# A nanobody at the mixed polar and apolar surface of a bacterial cupin

The site on this bacterial cupin posed a problem of mixed chemistry. A binder had to cover aliphatic and aromatic side chains on strands and helices while satisfying the charges and loop backbone beside them. All structures and binding outcomes described here came from modelling, and none was measured.

Target sequence: MGIEIKDFNNPDENISKFNNANVDVVKVGDQRMMRITAQPGWKWSNDVKPHVGTESCQTNHLGYIAEGTICVRMDDGTEATYTKGQAYSITPGHDAWVVGDETAVAIEFHGAWGE

Starting nanobody: QVQLQESGGGLVQAGGSLRLSCTTSGFTSSNILLSWFRQAPGEEREFVGAIMTKDGKTYYADSVKGRFTISRDNAKNTFYLQMNSLKTEDTAVYYCAAIDLSKAWGFAFLLDGYWGQGTQVTVSS

Predicted complex (target, then binder):
């Protein structure tokens, strides 16, 4: 199909209803990619849970940290911290938060599930 | 195709009860989050409660805990919102929604959820 170029500063979709976070979405190569920008003090259970309702995040994540640091805690208590340059895969059942005073920026990919 | 349809809205006095129904069809997954949301005039849509089809766990917003209950009837492909001890601030259009958790990635599933058309609930003092 050739070359398709998209810019997260001119996104195809945007989610801005969360306190302390913004999500820009581009559709490129029949896939979604997301840029998540999360401020210090952001935590999924405080800032996202009221919009979704589940006790913890039930989605899959595949991505990479471009700036800042995120800590993830799985429902079983397992924790990991991700910082600039690291890639991550997270399965359902977790909480997450920005560590420290630096804004975190993550790029996430929509997996090719079922198709 | 996935379809959701609410019913059961109406006018009720404060302190009263009302039961909303949401009939679902077209799902192929056993791991669905079935939810109720509401929206009052001039406000953003807010979460009310949800049930996970996989294990039957229910979740409720703090503002409705103890007053509202979600249940399912699998034989009728229907889930319900039982609303008790209604207050005037419960007045809103209520929407049912569904999210296929087997295909859920990051935040994109919030954009891809299926929604009903809404049913009006009015609580008079």

Numbering is sequential along each chain and follows no antibody scheme. The nanobody's third binding loop, CDR3, supplied most of the starting interface, while its Leu33, Phe47 and Tyr59 lay along the target from Val52 to Glu55. Each round made substitutions in the template, the best design up to that point.

## CDR3 and its flanks

In round 1, A104Y/G106K/F107V/F109Y was computed to be highly unfavorable. Binder Ala104 and Gly106 had formed backbone hydrogen bonds with target Asn60, Phe107 had covered target Phe18, Val23, Ile36 and Val48, and Phe109 had met target Val52 and Thr59. The variant could not be placed reliably. Crowding and lost apolar contact were both plausible causes.

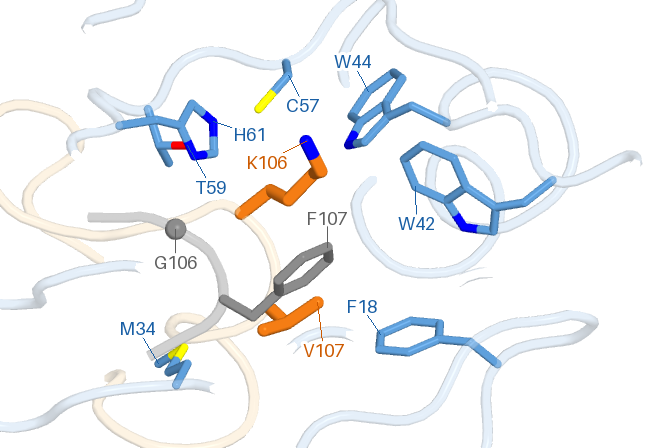
F107V and G106K near target Phe18, Trp42, Thr59 and His61, with old side chains in gray, new ones in orange and target residues in blue. Dashes in these pictures mark polar contacts in a single prediction; only those that persist from model to model count as bonds in the text.

Round 2 tried L33V/D112L, and the modelled interaction got weaker. In the template, Leu33 rested against target Thr54 and Asp112 made a salt bridge with target Arg32. Leucine cannot form that ion pair, but with paired substitutions and an uncertain pose, neither could be singled out.

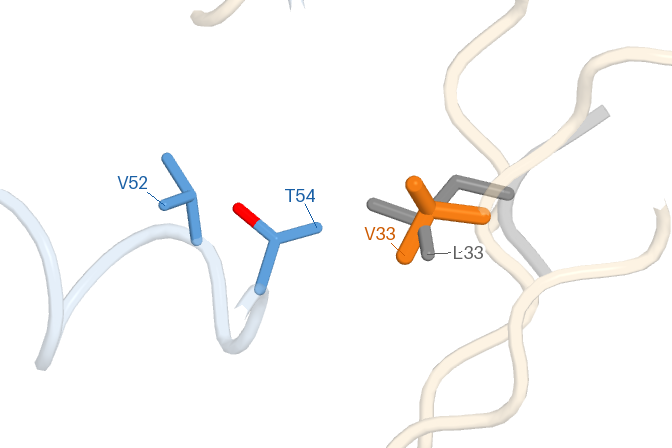
L33V beside target Val52 and Thr54.

The round 3 variant, L33I/Y59L/F107T/F109P, was predicted to bind more weakly. It gave up the aromatic rings at binder positions 107 and 109, along with that of Tyr59, which had lain across target Gly53, Thr54 and Glu55. No dependable pose emerged, perhaps because the smaller side chains covered less surface or proline distorted the loop.

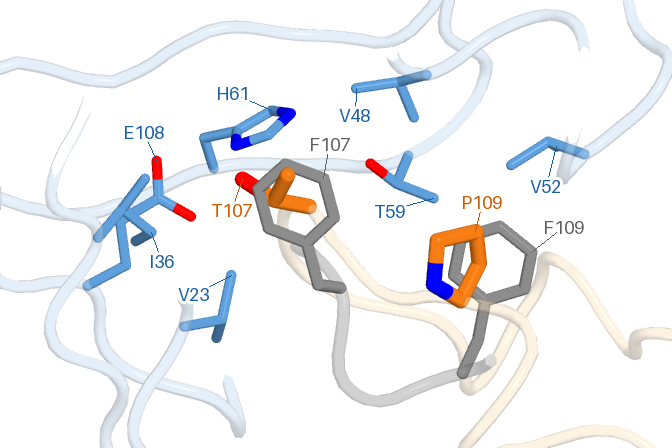
F107T and F109P among target Val23, Ile36, Val48, Val52 and Thr59.

F109S, alone in round 4, was predicted to be tolerated, with essentially no change. Serine only grazed target Val52 and no longer reached Thr59, while binder Leu110 gained contact with Val52 and may have compensated. The starting design remained the template.

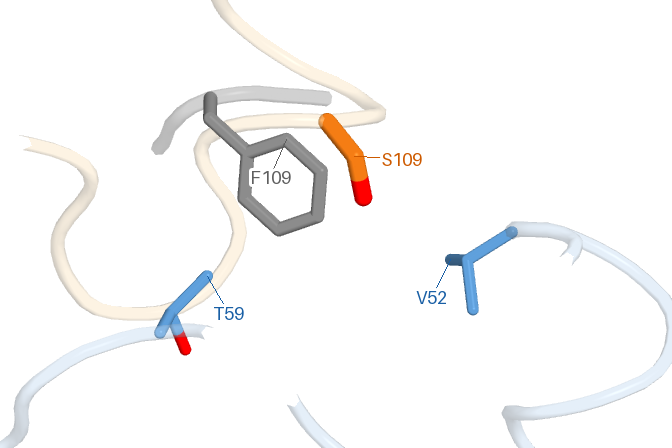
F109S next to target Val52 and Thr59.

In round 5, K103R/G113Y was predicted to be advantageous. Neither original residue had held a steady target contact. Afterwards, binder Arg103 brushed target His110 and Tyr113 brushed target Val52, contacts too faint to explain the gain. Both substitutions entered the template.

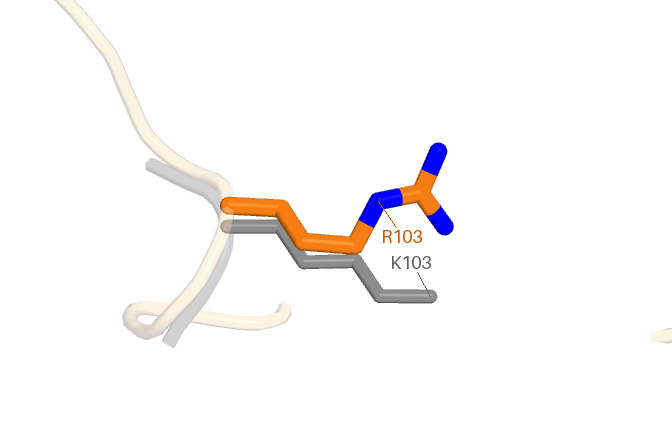
K103R, with no target residue close enough to be drawn.

## The middle of CDR3

Round 6 introduced A104H/W105N/F107H/A108Y, which was expected to hurt binding. The pose shifted, and binder position 104 exchanged its backbone hydrogen bond with target Asn60 for one with Gly111. Asn105 bonded to the backbone of target Trp113, His107 hydrogen-bonded to target His61 and Glu108, and Tyr108 reached target Trp44 and Val48. Binder Phe109 moved onto target Val23 and Ile36, while Leu101 lost target Gln58. The new contacts apparently did not make up for the old arrangement.

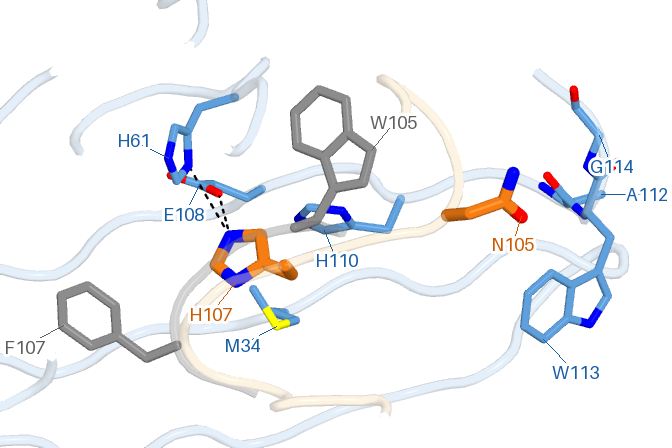
F107H and W105N near target Met34, His61, Glu108 and Trp113, with the old binder laid onto the new pose.

With L101K in round 7, the modelled interaction got much weaker. Binder Leu101 had sat against target Gln58, and the lysine variant had no trustworthy pose. This single substitution suggested that the position suited a branched apolar side chain better than a long charged one, which is costly to remove from water.

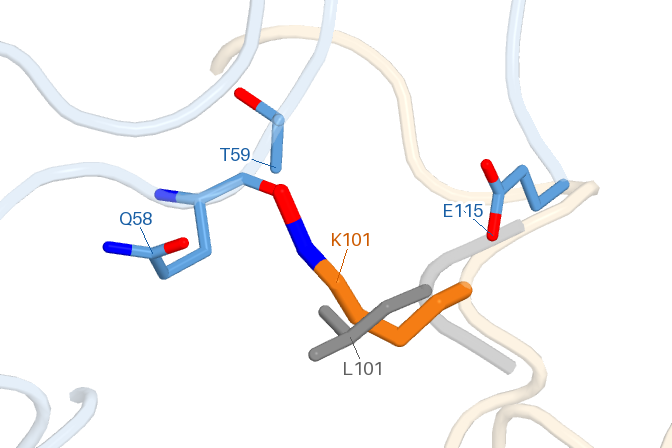
L101K near target Gln58, Thr59 and Glu115.

Round 8, F107L, was computed to be favorable. In the template, phenylalanine had contacted target Val23, Ile36, Trp42, His61 and Glu108. Leucine kept Val23 and Ile36 and added Val48, so its partners were all aliphatic. It probably fitted this patch without pressing a ring against the polar residues nearby. Leu107 was carried forward.

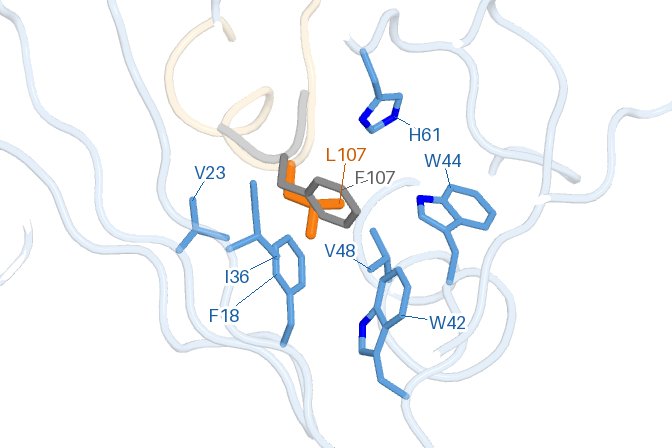
F107L among target Val23, Ile36, Trp42, Val48 and His61.

## Contacts around the apolar patch

L111D/Y113L, in round 9, was predicted to be severely damaging. Binder Leu111 had lain against target Glu13, Ile15 and Val25, whereas Tyr113 had only skimmed target Val52. The variant's placement was unresolved. Aspartate may have sacrificed apolar contact and repelled Glu13, although its effect was not isolated.

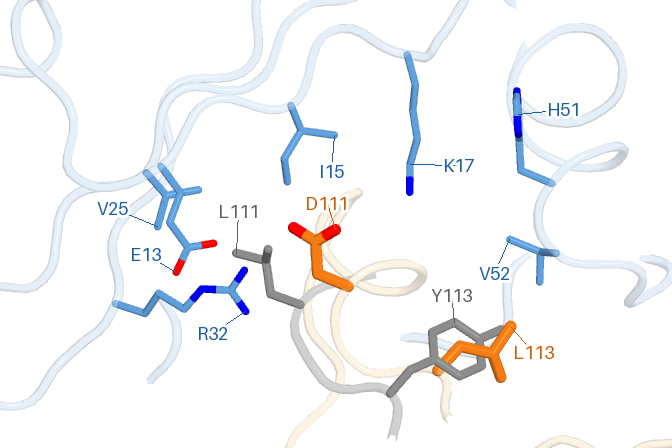
L111D and Y113L with target Glu13, Ile15, Val25 and Val52.

Round 10 combined L33I/W105Y and was computed to be strongly unfavorable. Binder Ile33 kept the contact with target Thr54. Trp105 had spanned target Asn60, His61, His110 and Gly111, of which tyrosine retained only His110 while adding a hydrogen bond to Glu115. Binder Ala104 also lost target Thr59 and its backbone bond to Asn60, and Phe47 lost target His51. Most changes clustered around position 105, but a cost from isoleucine could not be excluded.

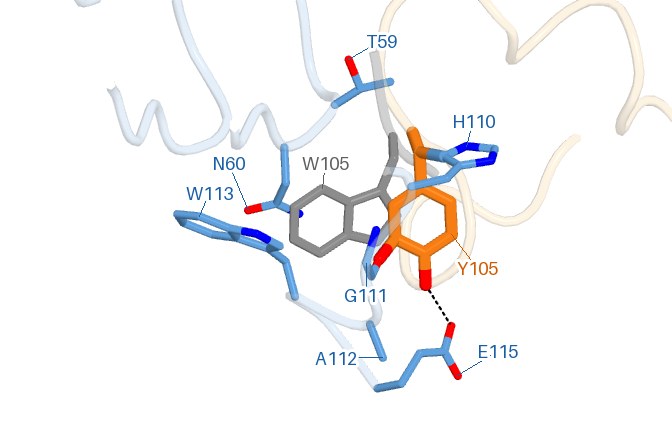
W105Y near target Asn60, His110, Gly111 and Glu115.

After L33E in round 11, the nanobody was predicted to bind far more weakly. Leucine's contact with target Thr54 gave way to a glancing approach to Gly53 and Thr54, and binder Leu110 lost target Ile15. The carboxylate found no charged partner and probably favored solvent over this loop.

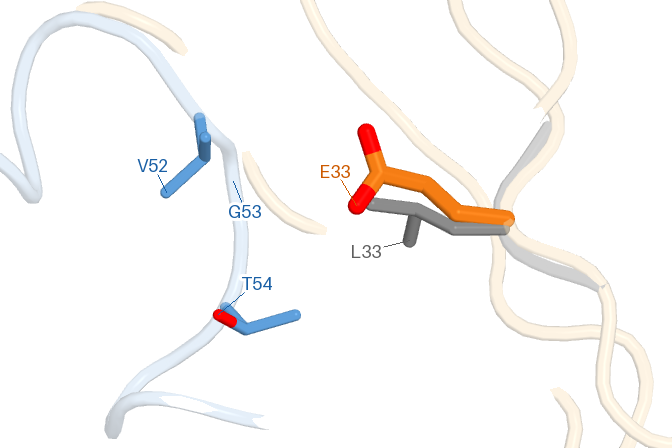
L33E beside target Val52, Gly53 and Thr54.

In round 12, L33Y/G106N was expected to hurt greatly. Binder Leu33 had touched target Thr54, and the Gly106 backbone had hydrogen-bonded to target Thr59 and Asn60. No reliable pose was found. Either larger side chain might have obstructed the close approach to these target residues.

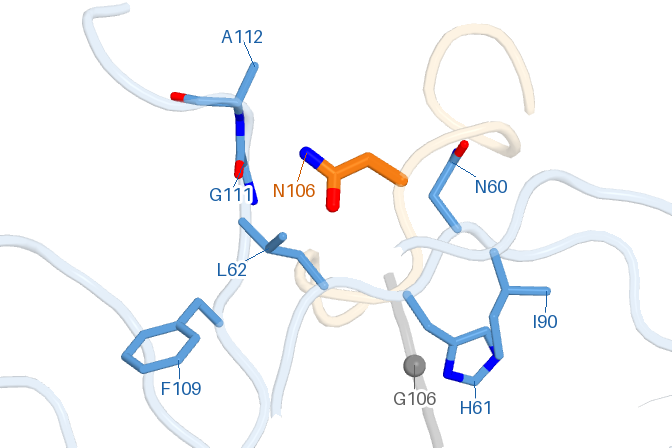
G106N near target Asn60, His61 and Leu62, with the variant laid onto the earlier design's pose.

## CDR3 against the helices and strands

F109W made the modelled interaction much weaker in round 13. In this template, binder Phe109 contacted target Phe18, Val48, Val52 and Thr59, and tryptophan kept only Val52. Since serine had been tolerated in an earlier template, excess bulk seemed a likelier cause than lost contact alone.

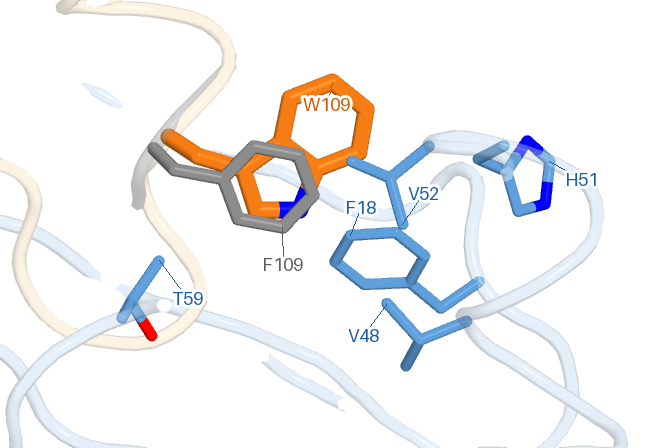
F109W among target Phe18, Val48, Val52 and Thr59.

Round 14, L107F/D112E, was computed to be very unfavorable. The restored phenylalanine left target Val48 and again met Trp42 and His61. Glutamate kept the negative charge at binder position 112 but traded the salt bridge with target Arg32 for a hydrogen bond to His110. Binder Leu110 and Leu111 lost target Ile15 and Val25, respectively. Reversing round 8 probably explained some of the loss, and the longer acid may have added to it.

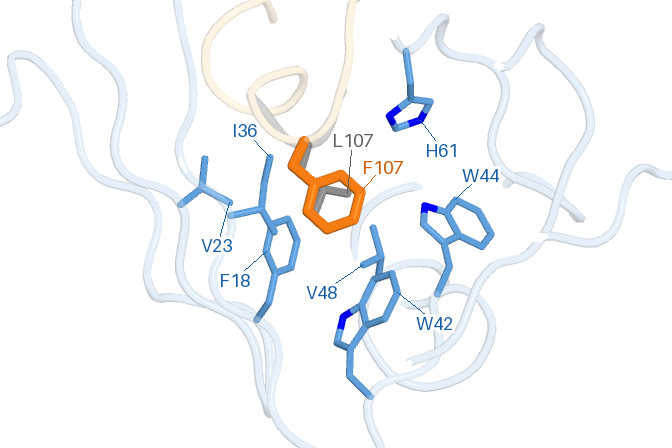
L107F among target Val23, Ile36, Trp42, Val48 and His61.

L111Q, in round 15, was predicted to be highly damaging. Glutamine stayed against target Glu13 and Ile15 and even hydrogen-bonded to Glu13, but it lost Val25. Binder Leu110 also lost target Ile15 and Phe18, and Trp105 lost target Gly111. The hydrogen bond appeared to be a poor exchange for the surrounding apolar contact.

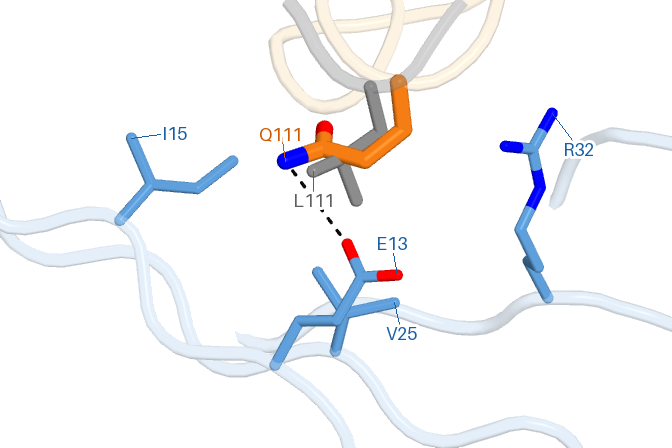
L111Q beside target Glu13, Ile15, Val25 and Arg32.

## The periphery and the CDR3 turn

In round 16, S30N/T58I/I99L/W105R was predicted to bind more tightly. Binder positions 30, 58 and 99 had no steady target contact before or after. Arg105 retained target Asn60 and His110, plausibly through its long chain and flat guanidinium group, but gave up His61 and Gly111. Binder Met52 gained target Gln58. The binder's Ala104 and Phe47 lost the same contacts as in round 10, so those were apparently dispensable. No single substitution could be credited, and all four joined the template.

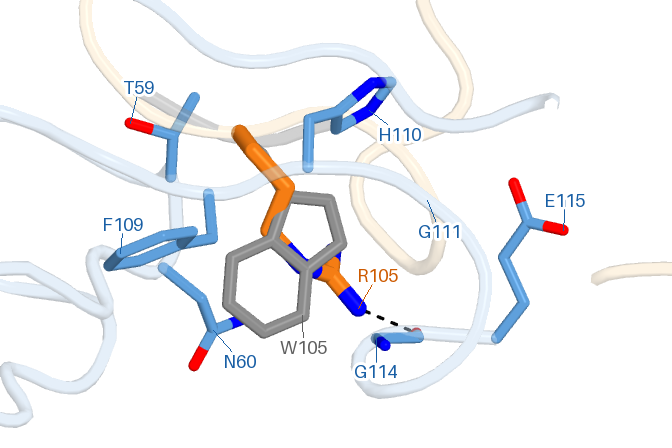
W105R near target Asn60, His110, Gly111 and Glu115.

With G106H in round 17, the modelled interaction became far weaker. Histidine kept the backbone bond to target Asn60, lost the one to Thr59, and gained a backbone hydrogen bond and contact with His61. Neighboring binder Leu107 lost target Ile36, suggesting that making room for a side chain here displaced the loop.

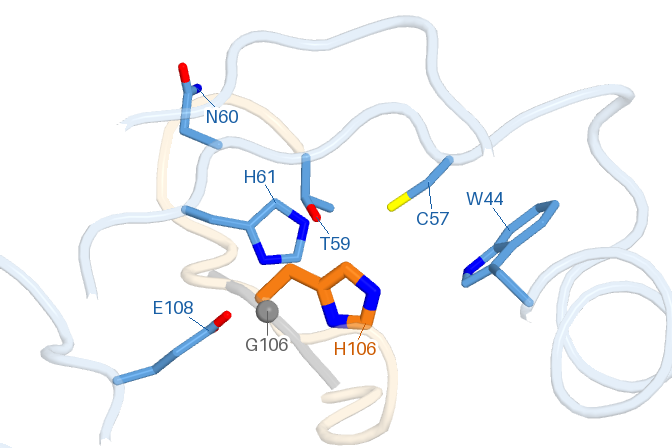
G106H near target Thr59, Asn60 and His61.

Round 18 tried L101A/R103S/A108V/F109D, which was expected to hurt substantially. In the template, Leu101 met target Gln58, the Arg103 backbone bonded to target His110, Ala108 touched target Met34, and Phe109 covered target Phe18, Val48 and Val52. The variant could not be positioned with confidence. Placing a carboxylate against that apolar surface was one of several possible causes.

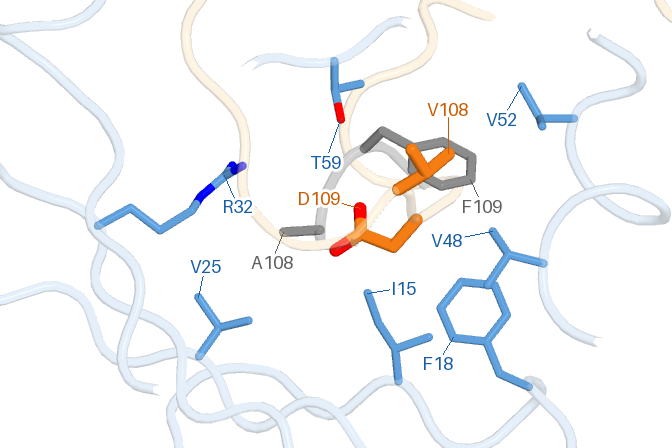
A108V and F109D near target Phe18, Val25, Val48 and Val52, with the variant laid onto the earlier design's pose.

## The whole interface

The best design was the round 16 template, which carried S30N/T58I/I99L/K103R/W105R/F107L/G113Y. It was predicted to bind far more tightly than the starting nanobody, and its interface was modelled with confidence.

Final sequence: QVQLQESGGGLVQAGGSLRLSCTTSGFTSNNILLSWFRQAPGEEREFVGAIMTKDGKIYYADSVKGRFTISRDNAKNTFYLQMNSLKTEDTAVYYCAALDLSRARGLAFLLDYYWGQGTQVTVSS

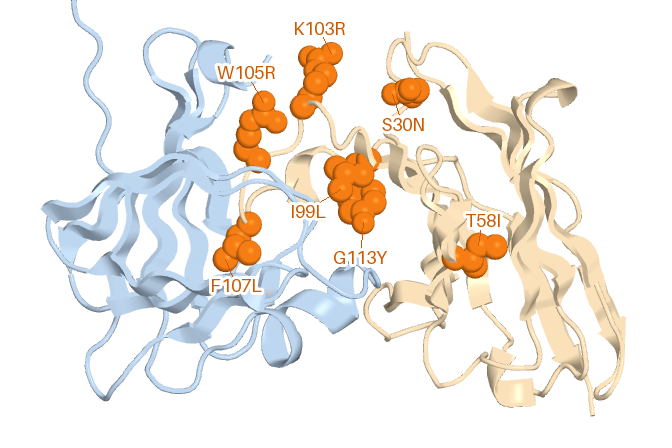
The final complex, with the target in pale blue, the binder in pale orange and side chains that differ from the start as orange spheres.

The predictions favored medium-sized apolar side chains on the binder: Leu107 against target Val23, Ile36 and Val48, Leu111 against target Glu13 and Ile15, Leu101 against target Gln58, and Leu33 against target Thr54. They also favored Gly106, with its backbone bonded to target Thr59 and Asn60. Keeping Asp112 opposite target Arg32 looked advisable, although it was never changed alone. Binder position 105 accommodated tryptophan or, alongside other substitutions, arginine, both reaching target Asn60 and His110. Position 109 accepted phenylalanine or, in the starting design, serine.

The predictions argued against glutamate at binder position 33, lysine at 101, polar residues at 111, and added bulk at 106 or 109. Overall, they favored preserving the close apolar fit over adding hydrogen bonds that disturbed it.